# Side-chain preferences at the helical surface of a MarR family regulator

The surface covered by the binder is helical, with aliphatic side chains interspersed among charged ones. It belongs to a MarR family winged helix-turn-helix transcriptional regulator from Pseudomonadota, and the binder, a 64-residue miniprotein, lays two helices against it.

Target sequence: MPDVNVTDKRISSPDPLVELADVTLRVARKLRGYPLQDPQIVPLSQLECLVLLHVERYPGVTPGDLGEELRLRSSNASTALRGLVEKGQLERRADESDGRIARLFLTPQAQHSIKTVRDTWRGLLAQAGLSGSDVLITLRTLTALDTSLAEP

Starting binder: GKKEAAIRREERLYLMLKKGLIRNFKRQYPKEGDSSEEEYQEFISYLEVLKKIYLAEVAKILAQ

The predicted pose of the binder on its target:
């Protein structure tokens, strides 16, 4: 039998679930990094990116609902929202029926940036040559994992 | 019981994924006619493959 090496993770590792976690993290790191090579992309923190994408999905969301859904402390949500407004990515609009309620919308600049990021991801992932079936199976598996995992 | 719960989980996952694909397509092509016929048929193909994956998972559960 070959000697077990402490550094040989495949021999000392209990199953491929650890390898799945490792590969997933490495892919995520690359996906986060590639769009930042475009000088027209406004640099945003990870929290700012999370908030911006949530507003893109839910145009008109209130800051309170946004903070609750993303499980952010109110101070962190406020800081991210101010940063995004200052960087020209979000705008606040008063609610039509109750002017005390602020609703959040992406600016045209932010919409363009998100499209650029998505086009970058599309091009990057297309280079892998995966079939549509493999893409959808992978998407299903990762979505199931994301749904089942509790927030830390 | 256990099979029914697993099938409900699969259905929920399928509907979530389907909704995401539709939302992404509409965001990319917000007006009717913004997509080419080829782009539209590719989108339909993705929906069909997703449904086939879902039905295969349900069939596996029922066969257990």
């Amino acid at each position: 039998m070959p000697d077990v090496n402490v550094t040989d993770k495949r021999i000392s590792s209990p199953d491929p679930l650890v390898e799945l976690a490792d590969v997933t993290l490495r892919v995520a790191r690359k996906l986060r990094g590639y769009p930042l090579q475009d000088p027209q992309i406004v640099p945003l923190s990870q929290l700012e990116c999370l908030v911006l994408l949530h507003v893109e999905r839910y145009p008109g969301v209130t800051p309170g609902d946004l903070g609750e859904e993303l499980r952010l402390r109110s101070s962190n949500a406020s800081t991210a929202l101010r940063g995004l407004v200052e960087k020209g990515q979000l705008e606040r609009r008063a609610d039509e029926s109750d002017g005390r309620i602020a609703r959040l919308f992406l600016t045209p600049q932010a919409q363009h940036s998100i499209k650029t990021v998505r086009d970058t991801w599309r091009g990057l992932l297309a280079q892998a040559g995966l079939s549509g079936s493999d893409v959808l199976i992978t998407l299903r598996t990762l979505t199931a994992l994301d749904t089942s995992l509790a927030e830390p | 019981g256990k099979k029914e719960a697993a099938i409900r989980r699969e259905e929920r996952l399928y509907l979530m994924l389907k909704k995401g694909l539709i939302r992404n397509f509409k965001r990319q092509y917000p007006k009717e006619g913004d997509s080419s016929e080829e782009e539209y048929q590719e989108f339909i193909s993705y929906l069909e493959v997703l449904k086939k994956i879902y039905l295969a998972e349900v069939a596996k559960i029922l066969a257990q």

All structures and binding outcomes described here are computational predictions, evaluated in silico rather than measured. Each trial alters the baseline, the best binder so far, and is compared with it. Changes are carried forward only where stated.

## Target Arg140 and the Glu56–Arg118 patch

The first trial changes Glu57 to Asp in the binder's second helix, where the glutamate rests against target Arg140. The variant ranks lower. It has no reliable pose, but a side chain one methylene shorter may reach the arginine less well despite having the same charge.

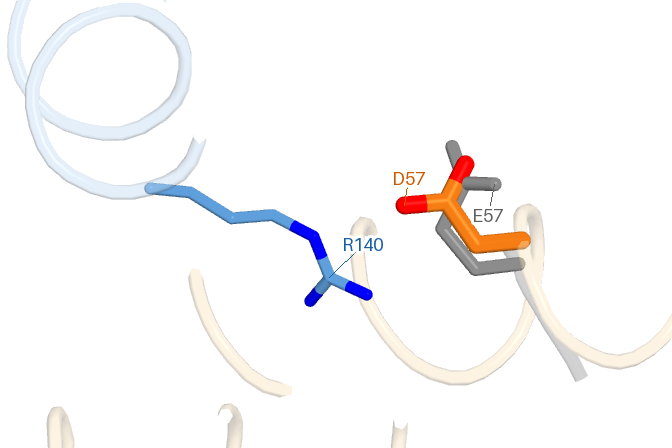
Glu57 to Asp beside target Arg140, with the old side chain gray, the new one orange and the target's residues blue. Only one of the repeated predictions is pictured each time, with dashes for its possible hydrogen bonds; the text counts only contacts that most of the models share.

The second trial combines Leu13 to Glu with Arg27 to Glu in the first helix. Leu13 lies on target Arg140, Thr143 and Ala144, while Arg27 forms a salt bridge with target Glu56 close to target Arg118. The pair is predicted to weaken binding greatly, and the binder's placement becomes uncertain. Burying a carboxylate in place of leucine is probably costly, although either change could be responsible.

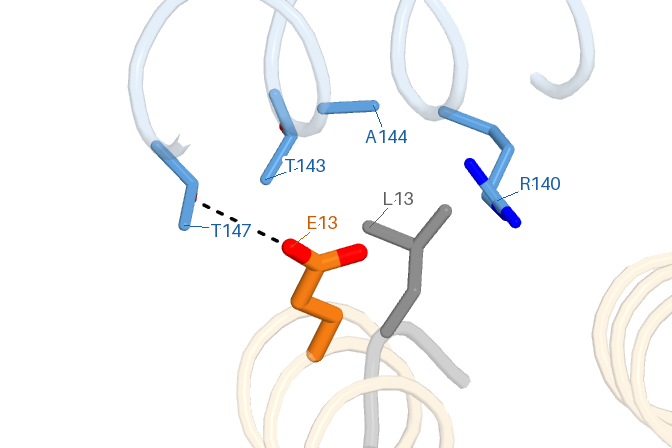
Leu13 to Glu, with target Arg140, Thr143, Ala144 and Thr147.

The third trial, Arg27 to Phe, replaces the same partner of target Glu56. It is favored by the calculation and becomes the baseline. The ring settles against target Gln111, Ile114 and Arg118. Binder Asn24 gains a hydrogen bond to Arg118, and binder Arg23 pairs with Glu56, though it also nears the positive Arg118. Phenylalanine likely helps by covering nonpolar surface while removing the repulsion at position 27.

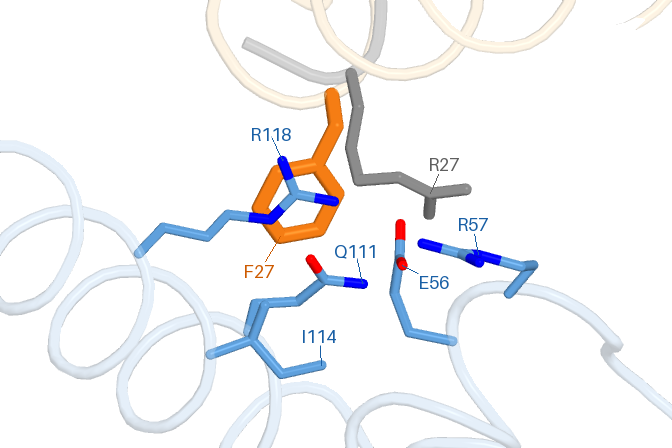
Arg27 to Phe among target Glu56, Arg57, Gln111, Ile114 and Arg118.

The fourth trial changes Glu10 to Gln, at a first-helix position that forms a salt bridge with target Arg140. The variant ranks far lower and yields no dependable complex. A neutral amide cannot keep the ion pair, but whether that explains so large a drop is unclear.

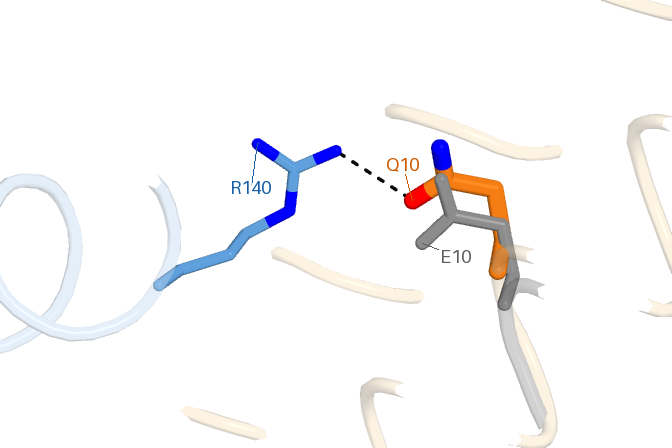
Glu10 to Gln beside target Arg140.

## The stretch from target Ser133 to Thr143

The fifth trial pairs Val49 to Leu with Ile53 to Phe in the second helix. Val49 touches target Ser133 and Leu136, and Ile53 touches target Leu136 and Ile137. The combination underperforms in silico. All these contacts persist, and Phe53 also reaches Ser133, so lost contacts offer no explanation. The larger side chains may simply fit less comfortably.

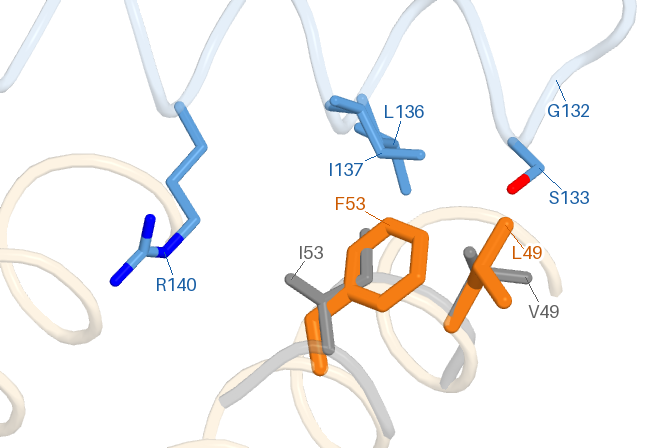
Val49 to Leu and Ile53 to Phe, with target Ser133, Leu136 and Ile137.

In the sixth trial, Leu17 to Val shortens a first-helix residue lying against target Leu139, Arg140 and Thr143. The change is predicted to strengthen binding and is kept. Valine retains Leu139 and Thr143 but leaves Arg140, while binder Met16 now meets Thr143 and binder Leu21 meets Leu139. The smaller residue plausibly lets its neighbors settle closer to the target.

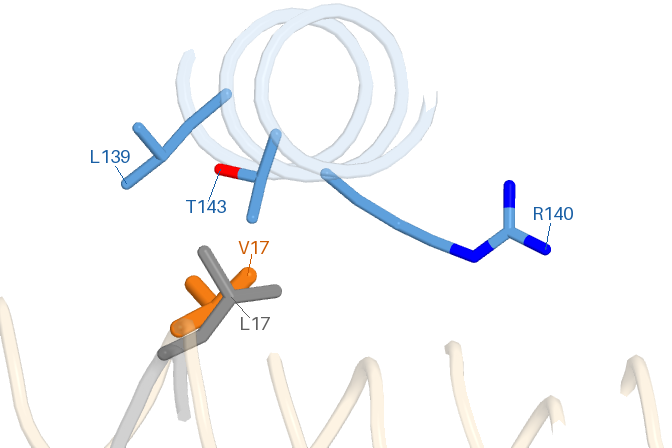
Leu17 to Val, with target Leu139, Arg140 and Thr143.

## The helices bearing target Arg118 and Leu136

The seventh trial makes two changes: Phe27 to Tyr, where the ring now lies on target Ile114, Lys115 and Arg118, and Val49 to Ile, over target Ser133 and Leu136. The calculation disfavors the pair. Ile49 keeps the same partners, whereas Tyr27 hydrogen-bonds to target Glu56 and retains only Arg118 of its former ones. The hydroxyl may draw the ring off its nonpolar seat, though its effect is not isolated.

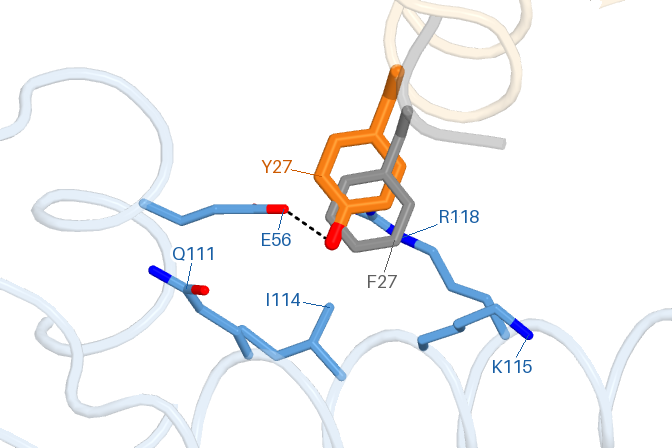
Phe27 to Tyr, with target Glu56, Ile114, Lys115 and Arg118.

Asn24 to Asp and Ile53 to Val make up the eighth trial. Asn24 hydrogen-bonds to target Arg118, and Ile53 covers target Leu136 and Ile137. Predicted binding is much weaker. Asp24 forms a salt bridge with Arg118, but Val53 only grazes target Ile137 and Arg140. Lost hydrophobic packing may outweigh the new ion pair, although the aspartate could carry its own cost.

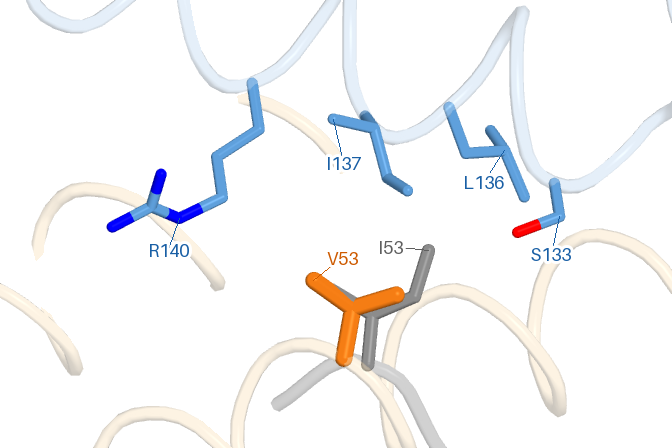
Ile53 to Val, with target Ser133, Leu136, Ile137 and Arg140.

The ninth trial changes Gln28 to Val, replacing a first-helix residue hydrogen-bonded to target Arg122. This ranks below the baseline. Valine finds no lasting partner, and binder Phe27 loses touch with target Lys115. Position 28 appears to need length and a polar tip to reach the target.

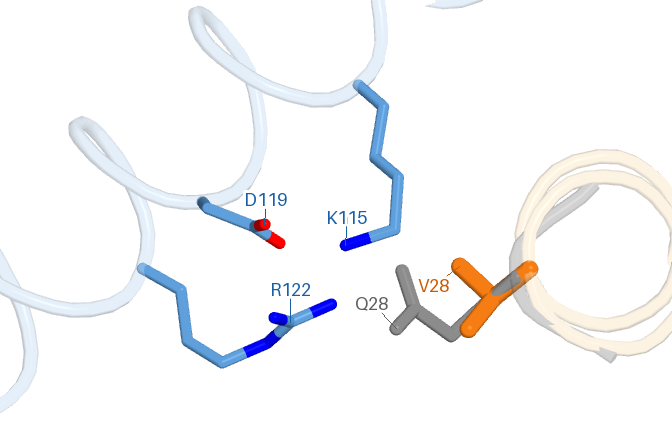
Gln28 to Val, with target Lys115, Asp119 and Arg122.

The tenth trial joins Arg23 to Lys with Ile53 to Leu. Arg23 pairs with target Glu56 near target Arg57 and Arg118, while Ile53 sits on target Leu136 and Ile137. The variant underperforms severely in silico and cannot be placed with confidence. Charge and hydrophobicity are conserved, which suggests that shape matters at one or both positions.

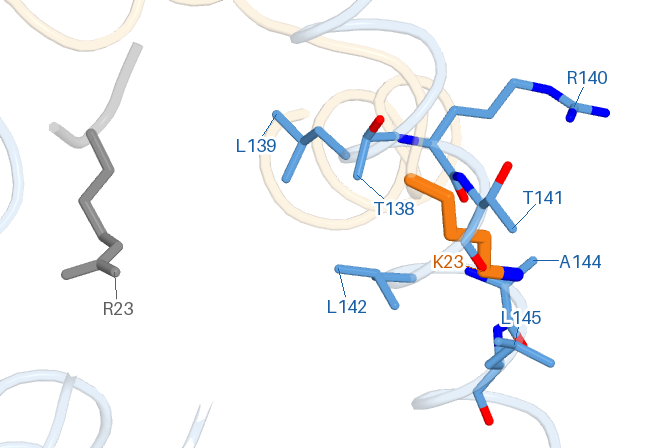
Arg23 to Lys, superposed on the baseline pose, with target residues including Leu139, Arg140 and Ala144 drawn.

The eleventh trial, Phe27 to Glu, replaces the ring resting on target Ile114, Lys115 and Arg118. It is strongly disfavored by the calculation. Glu27 pairs with Arg118 but approaches the negative target Glu56, and binder Asn24 and Gln28 lose their hydrogen bonds to the target. With opposite charges flanking this site, either sign probably meets repulsion that a neutral ring avoids.

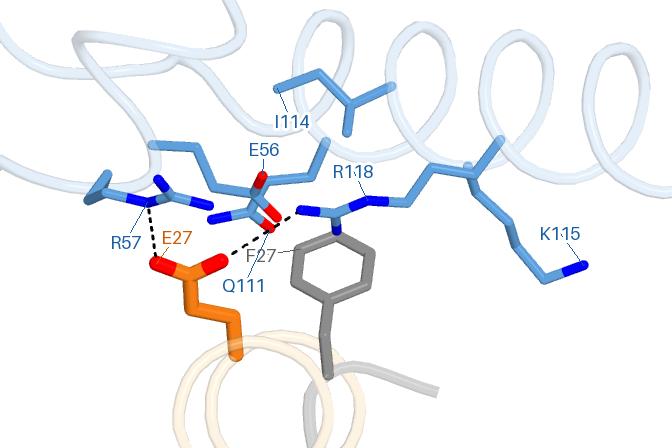
Phe27 to Glu, with target Glu56, Ile114, Lys115 and Arg118.

## The charged residues flanking the interface

The twelfth trial changes binder Glu57 to Ile, at its contact with target Arg140. The change is predicted to be very harmful, and no trustworthy pose emerges. Taken with the milder effect of aspartate, this suggests that both reach and acidic character count here.

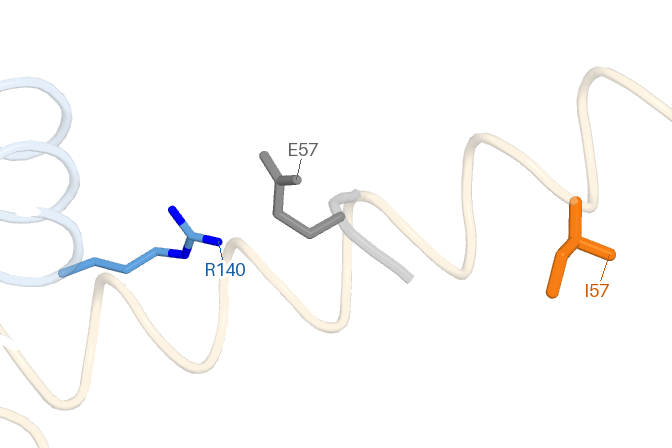
Glu57 to Ile, superposed on the baseline pose, with target Arg140.

In the thirteenth trial, Glu10 to Arg alters the salt-bridge partner of target Arg140, and Phe27 to Asn alters the residue covering target Ile114, Lys115 and Arg118. The variant ranks far lower, with its binding geometry unresolved. Charge reversal and loss of the ring are both possible causes, and this trial cannot separate them.

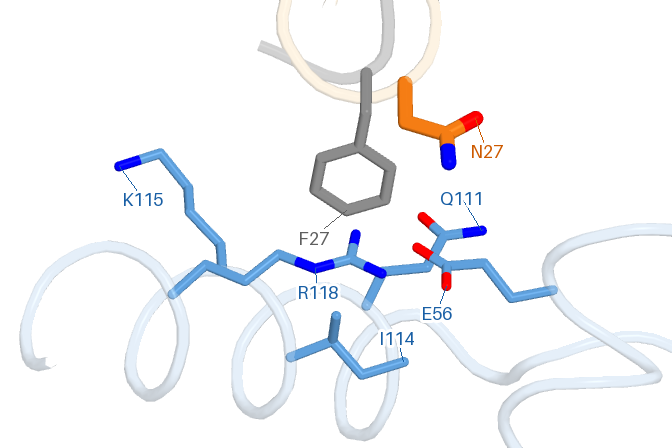
Phe27 to Asn, with target Glu56, Ile114, Lys115 and Arg118.

The fourteenth trial combines Gln28 to Tyr with Val49 to Glu. Gln28 hydrogen-bonds to target Arg122, and Val49 contacts target Ser133 and Leu136. The pair outperforms the baseline in silico, and both changes are kept. Tyr28 hydrogen-bonds to target Asp119, while Glu49 preserves valine's contacts and adds a hydrogen bond to Ser133. Each seems long enough to bring a polar tip to a partner, but neither can be credited alone.

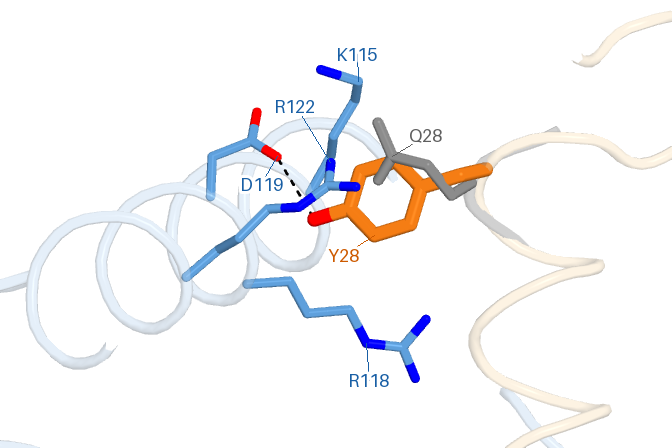
Gln28 to Tyr, with target Lys115, Arg118, Asp119 and Arg122.

Tyr28 to Lys and Tyr46 to Met follow in the fifteenth trial. Tyr28 bonds to target Asp119, and Tyr46, in the second helix, lies over target Gly132 and Leu136. Together they are predicted to weaken binding sharply. Lys28 sits near the positive target Arg122, Met46 keeps only Leu136, and binder Phe27 slips off target Ile114 and Lys115. Repulsion and thinner packing may both contribute.

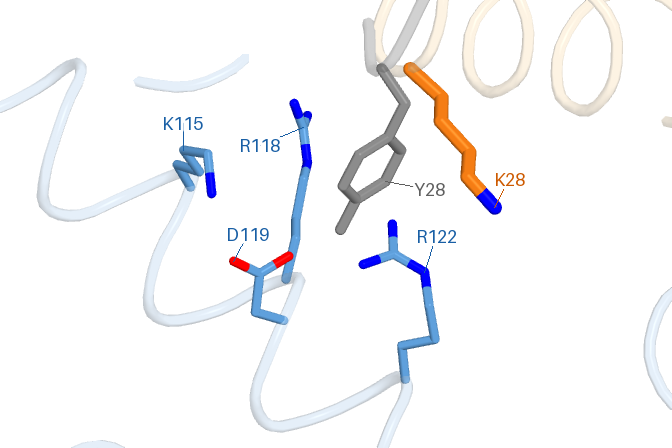
Tyr28 to Lys, with target Lys115, Arg118, Asp119 and Arg122.

The sixteenth trial couples Glu10 to Asp, at the salt bridge with target Arg140, and Leu50 to Ile, at a second-helix residue that just brushes target Leu136. The calculation heavily disfavors the variant and gives it no firm pose. Both new residues are poorer helix formers than those they replace, which may matter alongside aspartate's shorter reach.

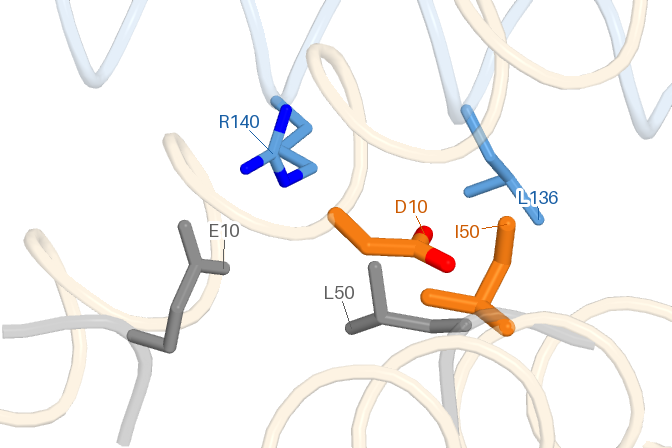
Glu10 to Asp and Leu50 to Ile, superposed on the baseline pose, with target Leu136 and Arg140.

The seventeenth trial changes Phe27 to Gln, again over target Ile114, Lys115 and Arg118. It ranks lower. Gln27 hydrogen-bonds to Arg118, and binder Tyr28 leans on the same arginine, but these gains apparently do not replace the ring's nonpolar contact.

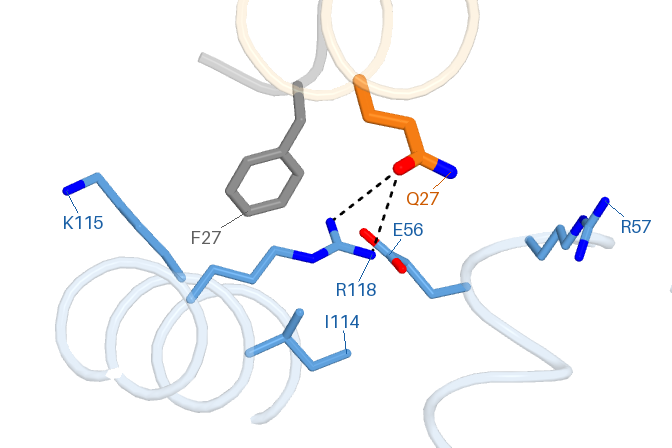
Phe27 to Gln, with target Glu56, Ile114, Lys115 and Arg118.

The eighteenth trial combines Glu10 to Arg with Leu13 to Val. Glu10 pairs with target Arg140, and Leu13 touches target Arg140, Thr143 and Ala144. The combination is predicted to be harmless, ranking about level, and the baseline stands. Val13 keeps leucine's partners, Arg10 has no stable contact, and binder Leu21 leaves target Leu139. The salt bridge thus seems dispensable in this setting, and the contacts do not explain why the other position 10 variants fare so much worse.

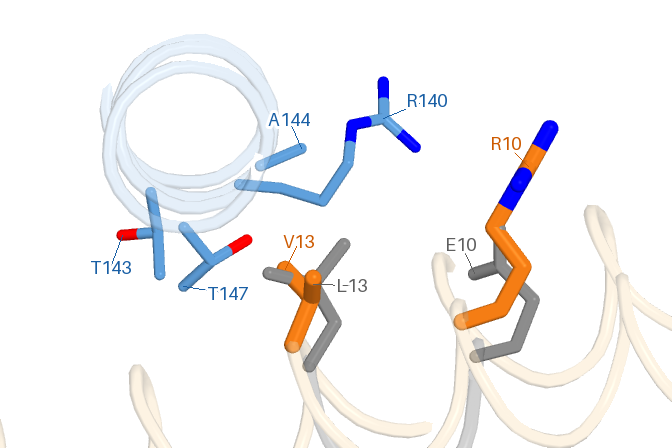
Glu10 to Arg and Leu13 to Val, with target Arg140, Thr143, Ala144 and Thr147.

## The interface as a whole

The best design comes from the fourteenth trial and ranks far above the start in silico. It carries Leu17 to Val, Arg27 to Phe, Gln28 to Tyr and Val49 to Glu.

Final binder: GKKEAAIRREERLYLMVKKGLIRNFKFYYPKEGDSSEEEYQEFISYLEELKKIYLAEVAKILAQ

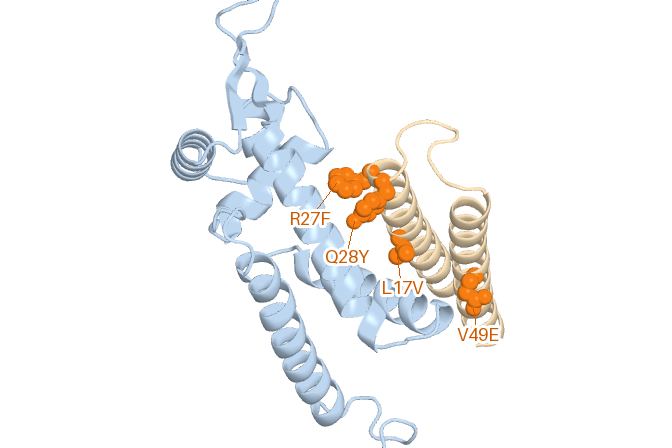
The final complex, with the target pale blue, the binder pale orange and side chains that differ from the start as orange spheres.

The predictions favor a binder with closely fitted aliphatic residues along target Leu136 to Ala144: Leu13, a compact Val17 flanked by Met16 and Leu21, and Ile53, with aromatic Tyr46 nearby. Over target Ile114, Lys115 and Arg118, they favor phenylalanine at binder position 27. Long side chains with polar tips are preferred at the edges, namely Glu57 against target Arg140 and, as a pair, Tyr28 and Glu49 facing target Asp119 and Ser133. Glutamate is the safest predicted choice at binder position 10, although arginine is tolerated alongside Val13.

The predictions argue against charged or amide side chains at binder position 27, valine at 28, glutamine at 10, and a shorter or nonpolar residue at 57. On the less direct evidence of paired changes, they also discourage an acid at 13, a positive charge at 28, and altering the size or branching of Ile53.